Substitutions in a minibinder directed at insect muscle fatty acid-binding protein

The target is the muscle fatty acid-binding protein of an insect (Hexapoda), a member of a family of small intracellular lipid carriers. The site addressed by the binder consists of a short helical stretch and neighbouring loop residues.

Target sequence: MVKQFAGIKYKLSQSENFDDYMKALGVGLVTRKMGNAVSPVIELLEENGEYTLKSSSTFKNTVIKFKLGEEFDQETPDGRKVKSTITLENDNKLVEVQKGEKETTLVREFSKDEVKMTLTIDDIVCTRIYKVIE

Starting design, an 86-residue minibinder: NLGEERRKRRRIVAAFKKLRRYFQERGEAEYAHVMLLLINAARNGNAETAEEFTIVLEAVKEELRDKGLLTQELEGLLAEAFAALQ

Folding the sequences together gives this model.
């Protein structure tokens, strides 16, 4: 159950192709530079079947709340409004599909040591590795 | 020492406030908002290094130059901000 990782904080340690991913989303230069400069800390929380994903960084903090399999509205960091559905593919893996003008997929694979996040838009694949912080 | 760090932070915030005002007065709402984000980050001590602020300011300067919006006054305000970050 992914909730076994609730309360653990992970900080971005590695990032590949994030600039290209943001470009494909139409994110402008200044916002991309802000995004590339920070190393966010993420945390998953769970209470009574409701999940919270928090992201904290130098310039922006975000919080989303959701139930597995139930579509919800989300405003992305770059200001797009999308409809998101998050499902549990296995005990460690959350799969988010964001539906807007273009479809994006965000896969978060949790372990005790890290979260591997894979972001996909069209044929662009971005990988971001977050490591547990003490 | 803490006193020097606090004085540097105040200079950084003051320089960013001048830039925000410059952009507000000229209707550049998006750049003014970027400066507000930088001001808030600087006040909270959340910037892990001056490098993050420098990267963002260089991007702002580059984009303004490309758009033909980089006036002598703006160059001076940016130079003050860069100097405060050193």

On the target, Leu29, Val30, Thr31, Lys33, Met34 and Ala37 form the helical part of the site, while Val38, Thr58 and Phe59 lie in loops. The starting design meets this largely nonpolar surface with its second and third helices. All structures and binding outcomes described here come from computation, not from experiment. Each mutant is made from, and compared with, the working design, meaning the best sequence up to that point.

1. I55E is expected to reduce affinity sharply. Ile55, in binder helix 3, rests against target Lys33 and Ala37, whereas glutamate makes only glancing contact with either. Although a nearby lysine might seem to invite an acidic partner, the result suggests that nonpolar packing against the lysine's hydrocarbon stem and the alanine methyl group matters more. Ile55 is retained.

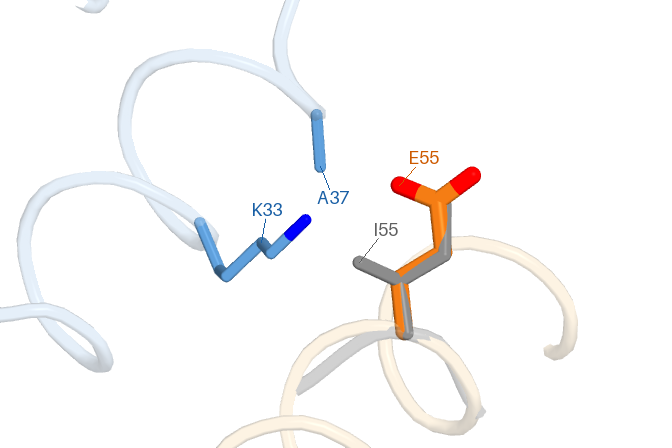
Close-up of I55E with target Lys33 and Ala37, showing the old side chain in gray, the new one in orange and the target residues in blue. Each close-up shows one of several predicted models, with close polar atoms joined by dashes; the discussion ignores those that don't recur across predictions.

2. The V56I mutant is predicted to bind more weakly. At this helix 3 position, valine and isoleucine both contact target Met34 and Phe59, but in the mutant binder Ala59 loses its contact with target Val30. The extra carbon may crowd an already filled space and shift the next turn of the helix. The starting sequence remains the working design.

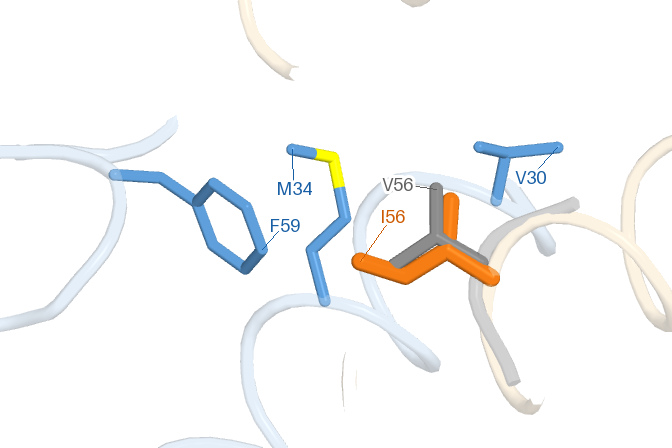
V56I with target Val30, Met34 and Phe59.

3. With A41H, predicted binding is greatly reduced. Ala41, in binder helix 2, lies against the target loop residues Thr58 and Phe59. The mutant cannot be placed reliably on the target, so its contacts offer no explanation, though an imidazole ring may simply be too large for the space. The substitution is dropped.

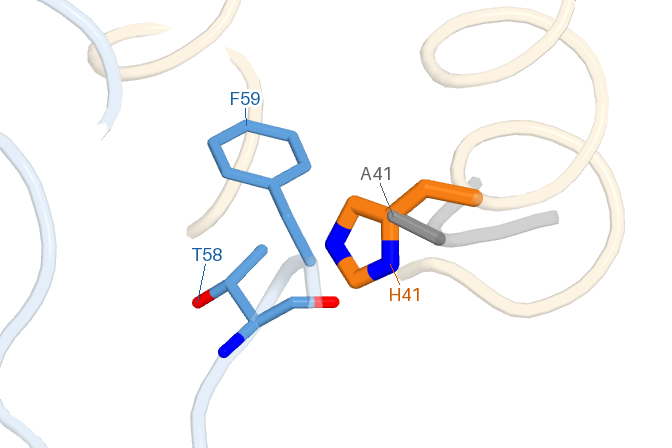
A41H with target Thr58 and Phe59.

4. E52Q is expected to enhance affinity. Glu52, in binder helix 3, touches target Ala37 and Thr58 and forms a hydrogen bond to the latter. Glutamine keeps these interactions and adds a hydrogen bond to the backbone of target Ala37. The likely advantage is that an amide, unlike a charged carboxylate of similar size, can donate a hydrogen bond to a backbone carbonyl and is less costly to bury. This mutant becomes the working design.

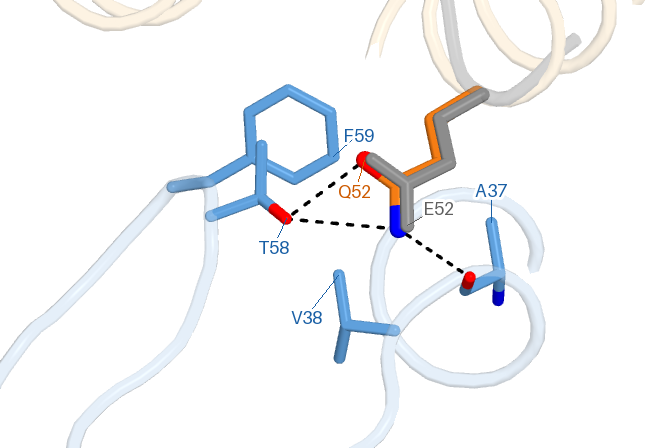
E52Q with target Ala37, Val38, Thr58 and Phe59.

5. Adding F53I gives a design that is predicted to bind more tightly. Both side chains reach from binder helix 3 to target Phe59, so the contacts alone do not account for the gain. One possibility is that the smaller aliphatic group fits around the target ring more easily than another ring does. The working design now carries E52Q/F53I.

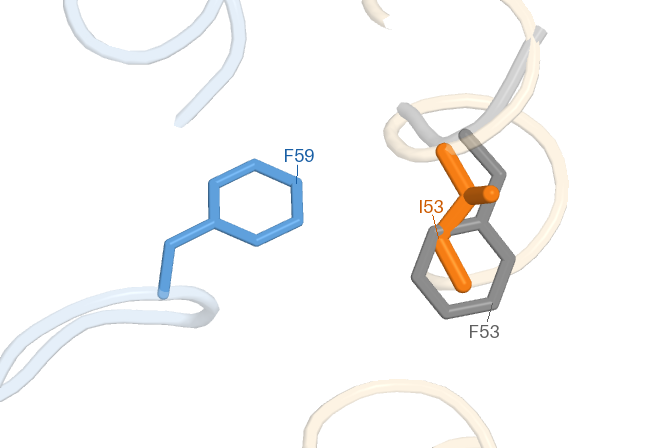
F53I with target Phe59.

6. For Q52G, predicted binding is strongly reduced. In the working design, Gln52 contacts target Ala37, Thr58 and Phe59, with hydrogen bonds to Thr58 and the Ala37 backbone. Glycine only grazes Phe59, and binder Ile53 also loses its contact with that ring. Removal of the side chain is the probable cause, perhaps compounded by the low helix propensity of glycine. Gln52 stays.

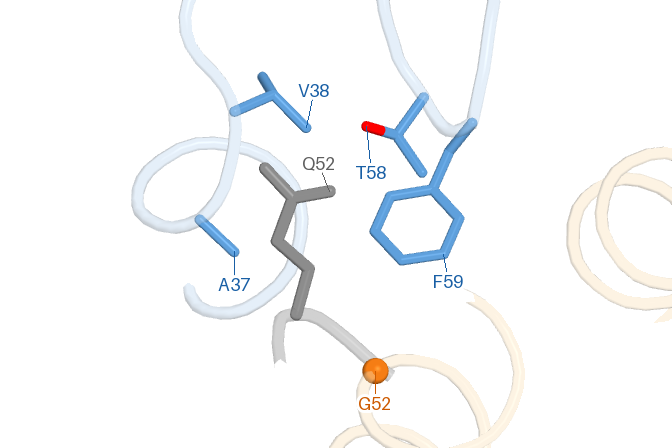
Q52G with target Ala37, Val38, Thr58 and Phe59.

7. The A41L mutant is predicted to bind far more weakly. Binder Ala41 at this stage contacts only target Phe59, and leucine reaches Thr58 as well. However, binder Gln52 loses both its packing and its hydrogen bond with Thr58, and binder Val34 separates from target Met34. The larger side chain appears to gain its contact at the expense of other residues, and it is not carried forward.

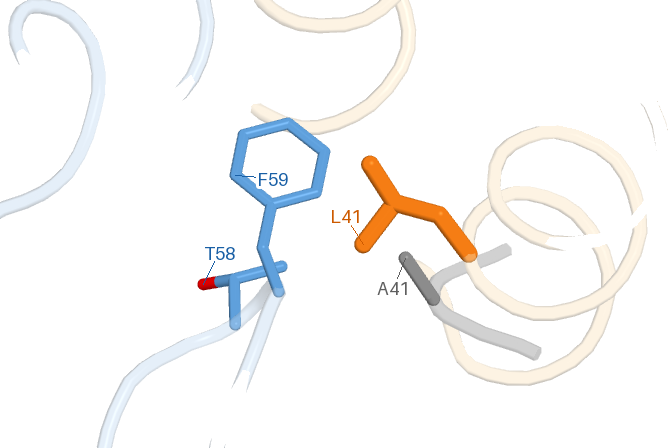
A41L with target Thr58 and Phe59.

8. A41W is expected to reduce affinity by a wide margin. Where alanine meets only target Phe59, tryptophan spreads across Met34, Val38, Thr58 and Phe59 and forms hydrogen bonds to both the backbone and the side chain of Thr58. Meanwhile, binder Leu38 loses contact with Phe59, and binder Gln52 no longer packs against Thr58 or Phe59. A residue can thus look well connected while apparently displacing more valuable interactions around it. Ala41 is kept.

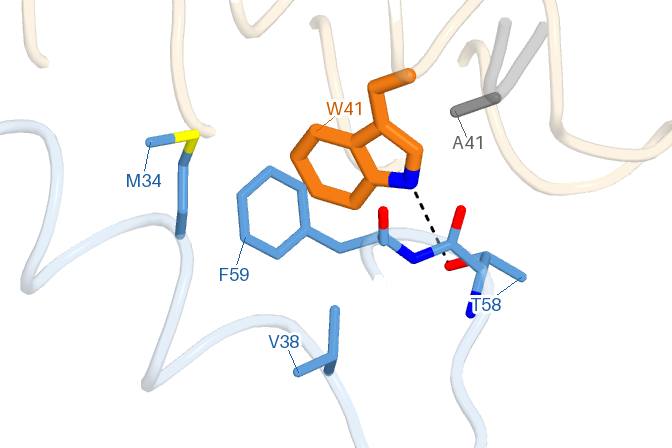
A41W with target Met34, Val38, Thr58 and Phe59.

9. With Q52Y, the binder is predicted to bind much more weakly. No dependable model of the complex emerges, so the contacts of tyrosine are unknown. A rigid aromatic ring is presumably unable to reproduce the way glutamine bridges the backbone of target Ala37 and the loop residue Thr58. The working design is unaltered.

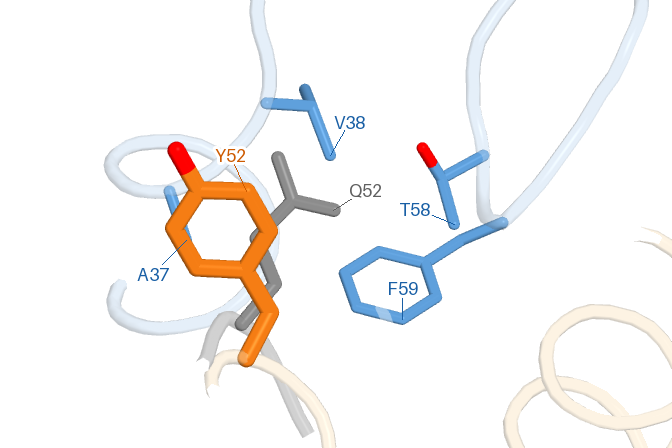
Q52Y with target Ala37, Val38, Thr58 and Phe59.

10. For the double mutant L2E/Q52E, predicted binding is reduced. Position 2, in binder helix 1, has no persistent target contact as either leucine or glutamate. Binder Glu52 touches target Ala37, Val38, Thr58 and Phe59 and retains the hydrogen bond to Thr58, but lacks the one to the Ala37 backbone. That loss agrees with the preference for glutamine in mutant 4, although a contribution from L2E cannot be excluded. Neither substitution is kept.

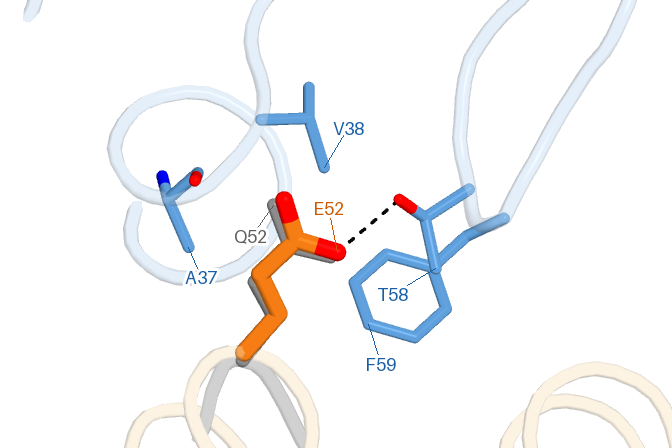
Q52E with target Ala37, Val38, Thr58 and Phe59.

11. A59T is expected to reduce affinity severely. Like alanine, threonine at this helix 3 position contacts target Leu29, Val30 and Lys33. The differences lie farther away, where binder Val34, Gln52 and Ile53 lose their packing against target Met34, Ala37 and Phe59, respectively. This pattern suggests that the binder and target helices approach so closely at position 59 that even modest added bulk shifts the rest of the interface. Ala59 is retained.

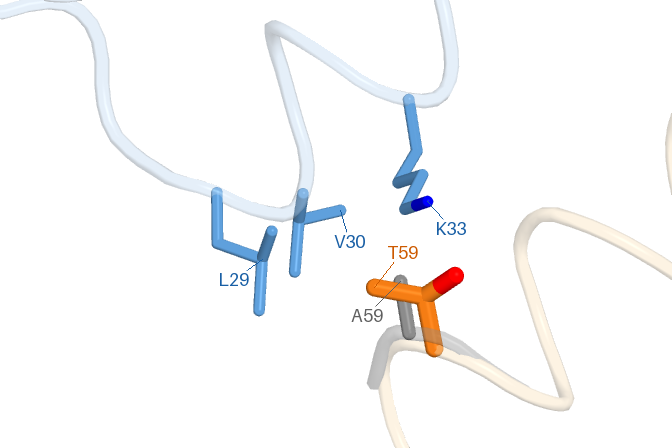
A59T with target Leu29, Val30 and Lys33.

12. With E30F/E51R, predicted binding is improved. Glu30, in binder helix 2, makes no lasting contact with the target, whereas phenylalanine in its place lies against target Val30. Position 51, in binder helix 3, has no stable target contact before or after. Extra nonpolar coverage of Val30 is a plausible source of the gain, but the charge reversal at position 51 could also matter, and neither substitution is tested alone. Both join E52Q/F53I in the working design.

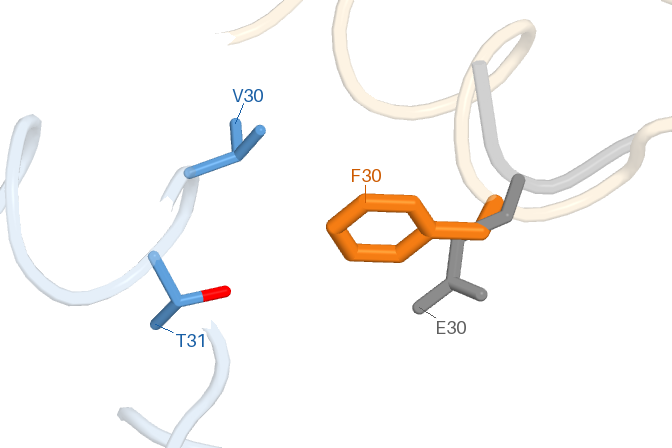
E30F with target Val30 and Thr31.

13. The A59M mutant is predicted to bind far more weakly. Methionine keeps the contacts of alanine with target Leu29, Val30 and Lys33, and binder Ala41 gains one with target Thr58. However, binder Gln52 no longer packs against target Ala37 or Phe59, and binder Ile53 also comes away from Phe59. Since methionine is flexible and favourable in helices, the resemblance to A59T points to size as the shared problem. The substitution is discarded.

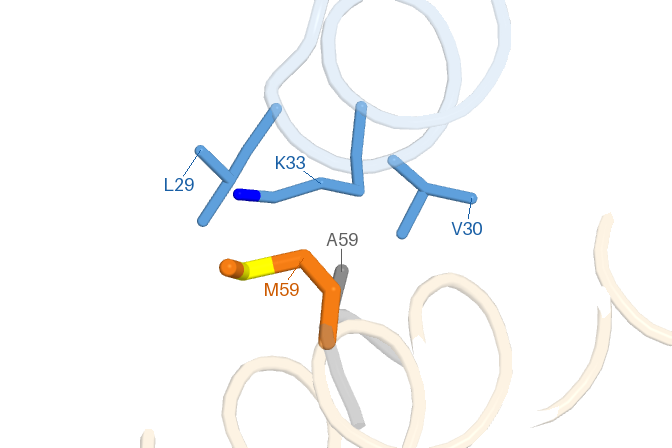
A59M with target Leu29, Val30 and Lys33.

14. A59Y/E63I is expected to reduce affinity greatly. Of the target residues around binder Ala59, tyrosine retains Lys33 but loses Leu29 and Val30. One turn along helix 3, Ile63 contacts both Leu29 and Val30, where glutamate touches only Val30. Binder Gln52 and Ile53 lose the same packing as in A59M. This is consistent with crowding at position 59, though the effects of the two substitutions cannot be separated. Neither is adopted.

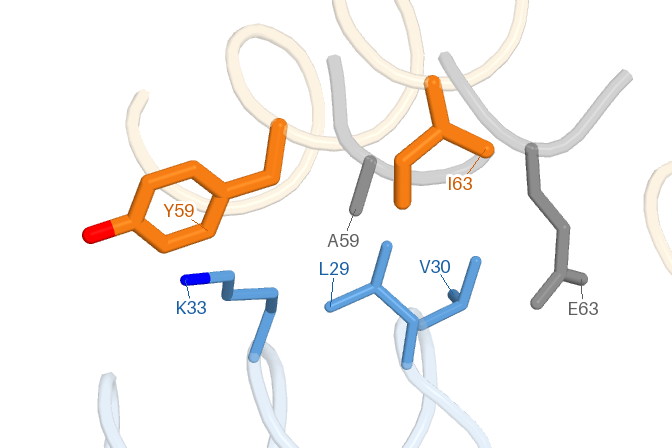
A59Y/E63I with target Leu29, Val30 and Lys33.

15. E63D leaves predicted binding essentially unchanged. Glutamate and the shorter aspartate both contact target Val30 from binder helix 3 and carry the same charge, so the exact reach of this side chain seems to matter little. The working design keeps Glu63.

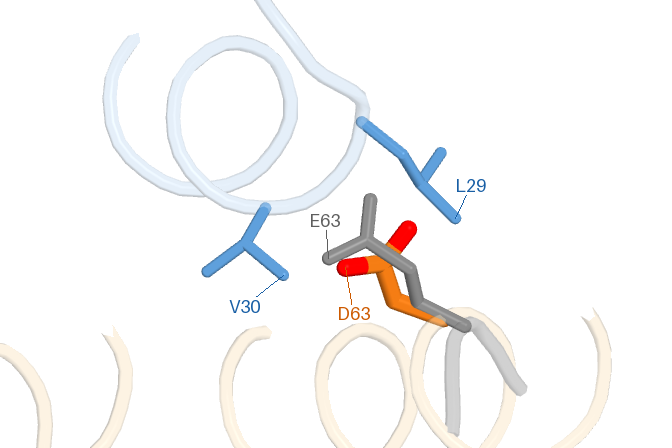
E63D with target Leu29 and Val30.

16. With A41R, predicted binding is sharply reduced. Arginine preserves the contact of alanine with target Phe59 and adds packing and a hydrogen bond with Thr58. At the same time, binder Leu37 parts from target Met34, and binder Gln52 loses its packing against Thr58 and Phe59. As with leucine and tryptophan, added bulk at position 41 appears to disturb the seating of Gln52 against the target loop. Ala41 remains.

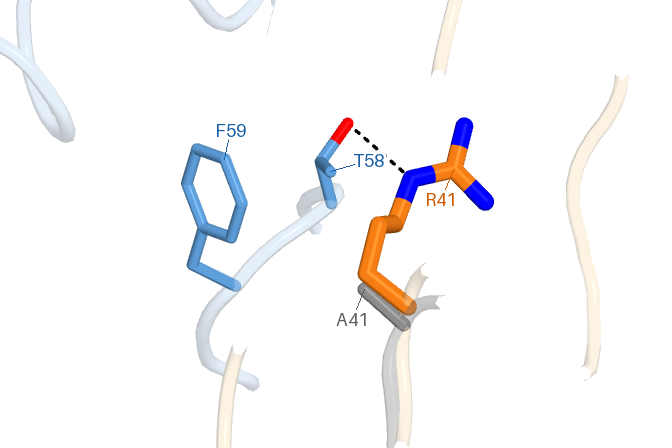
A41R with target Thr58 and Phe59.

The best design overall is mutant 12, which differs from the starting design by E30F/E51R/E52Q/F53I. It is predicted to bind much more tightly than the starting design, and its interface is modelled with confidence.

Final sequence: NLGEERRKRRRIVAAFKKLRRYFQERGEAFYAHVMLLLINAARNGNAETARQITIVLEAVKEELRDKGLLTQELEGLLAEAFAALQ

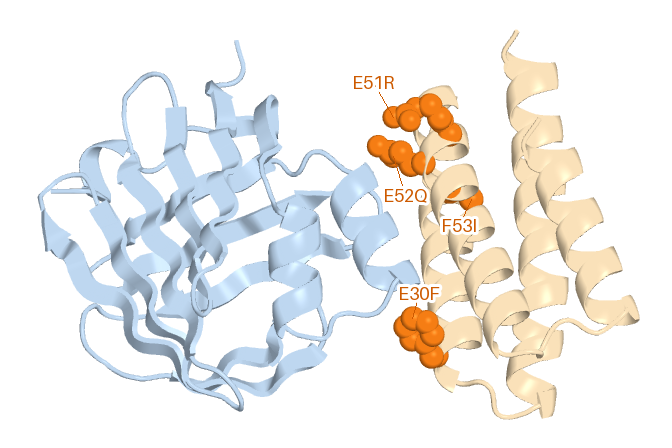
The whole final complex, with the target in pale blue, the binder in pale orange and the side chains that differ from the starting design as orange spheres.

For this target, the predictions favor a closely fitted nonpolar face built from two binder helices. Binder Leu38, Ala41, Ile53 and Val56 surround target Phe59, binder Leu37 and Val56 cover target Met34, and binder Phe30, Val34, Ala59 and Val60 gather around target Val30. On the binder, isoleucine is preferred to phenylalanine at position 53, valine to isoleucine at 56, and isoleucine, by a wide margin, to glutamate at 55. Phe30 is favored as a pair with Arg51, while position 63 accepts either acidic residue.

The principal polar feature is binder Gln52, whose neutral amide forms hydrogen bonds to both target Thr58 and the backbone of target Ala37. Glutamate there is expected to reduce affinity, and glycine or tyrosine to reduce it much further. Binder positions 41 and 59 are best left as alanine, since every mutant with a larger side chain at either is predicted to bind far more weakly. The predictions argue against adding bulk at these close approaches even when it brings new contacts, probably because it unseats packing elsewhere in the interface.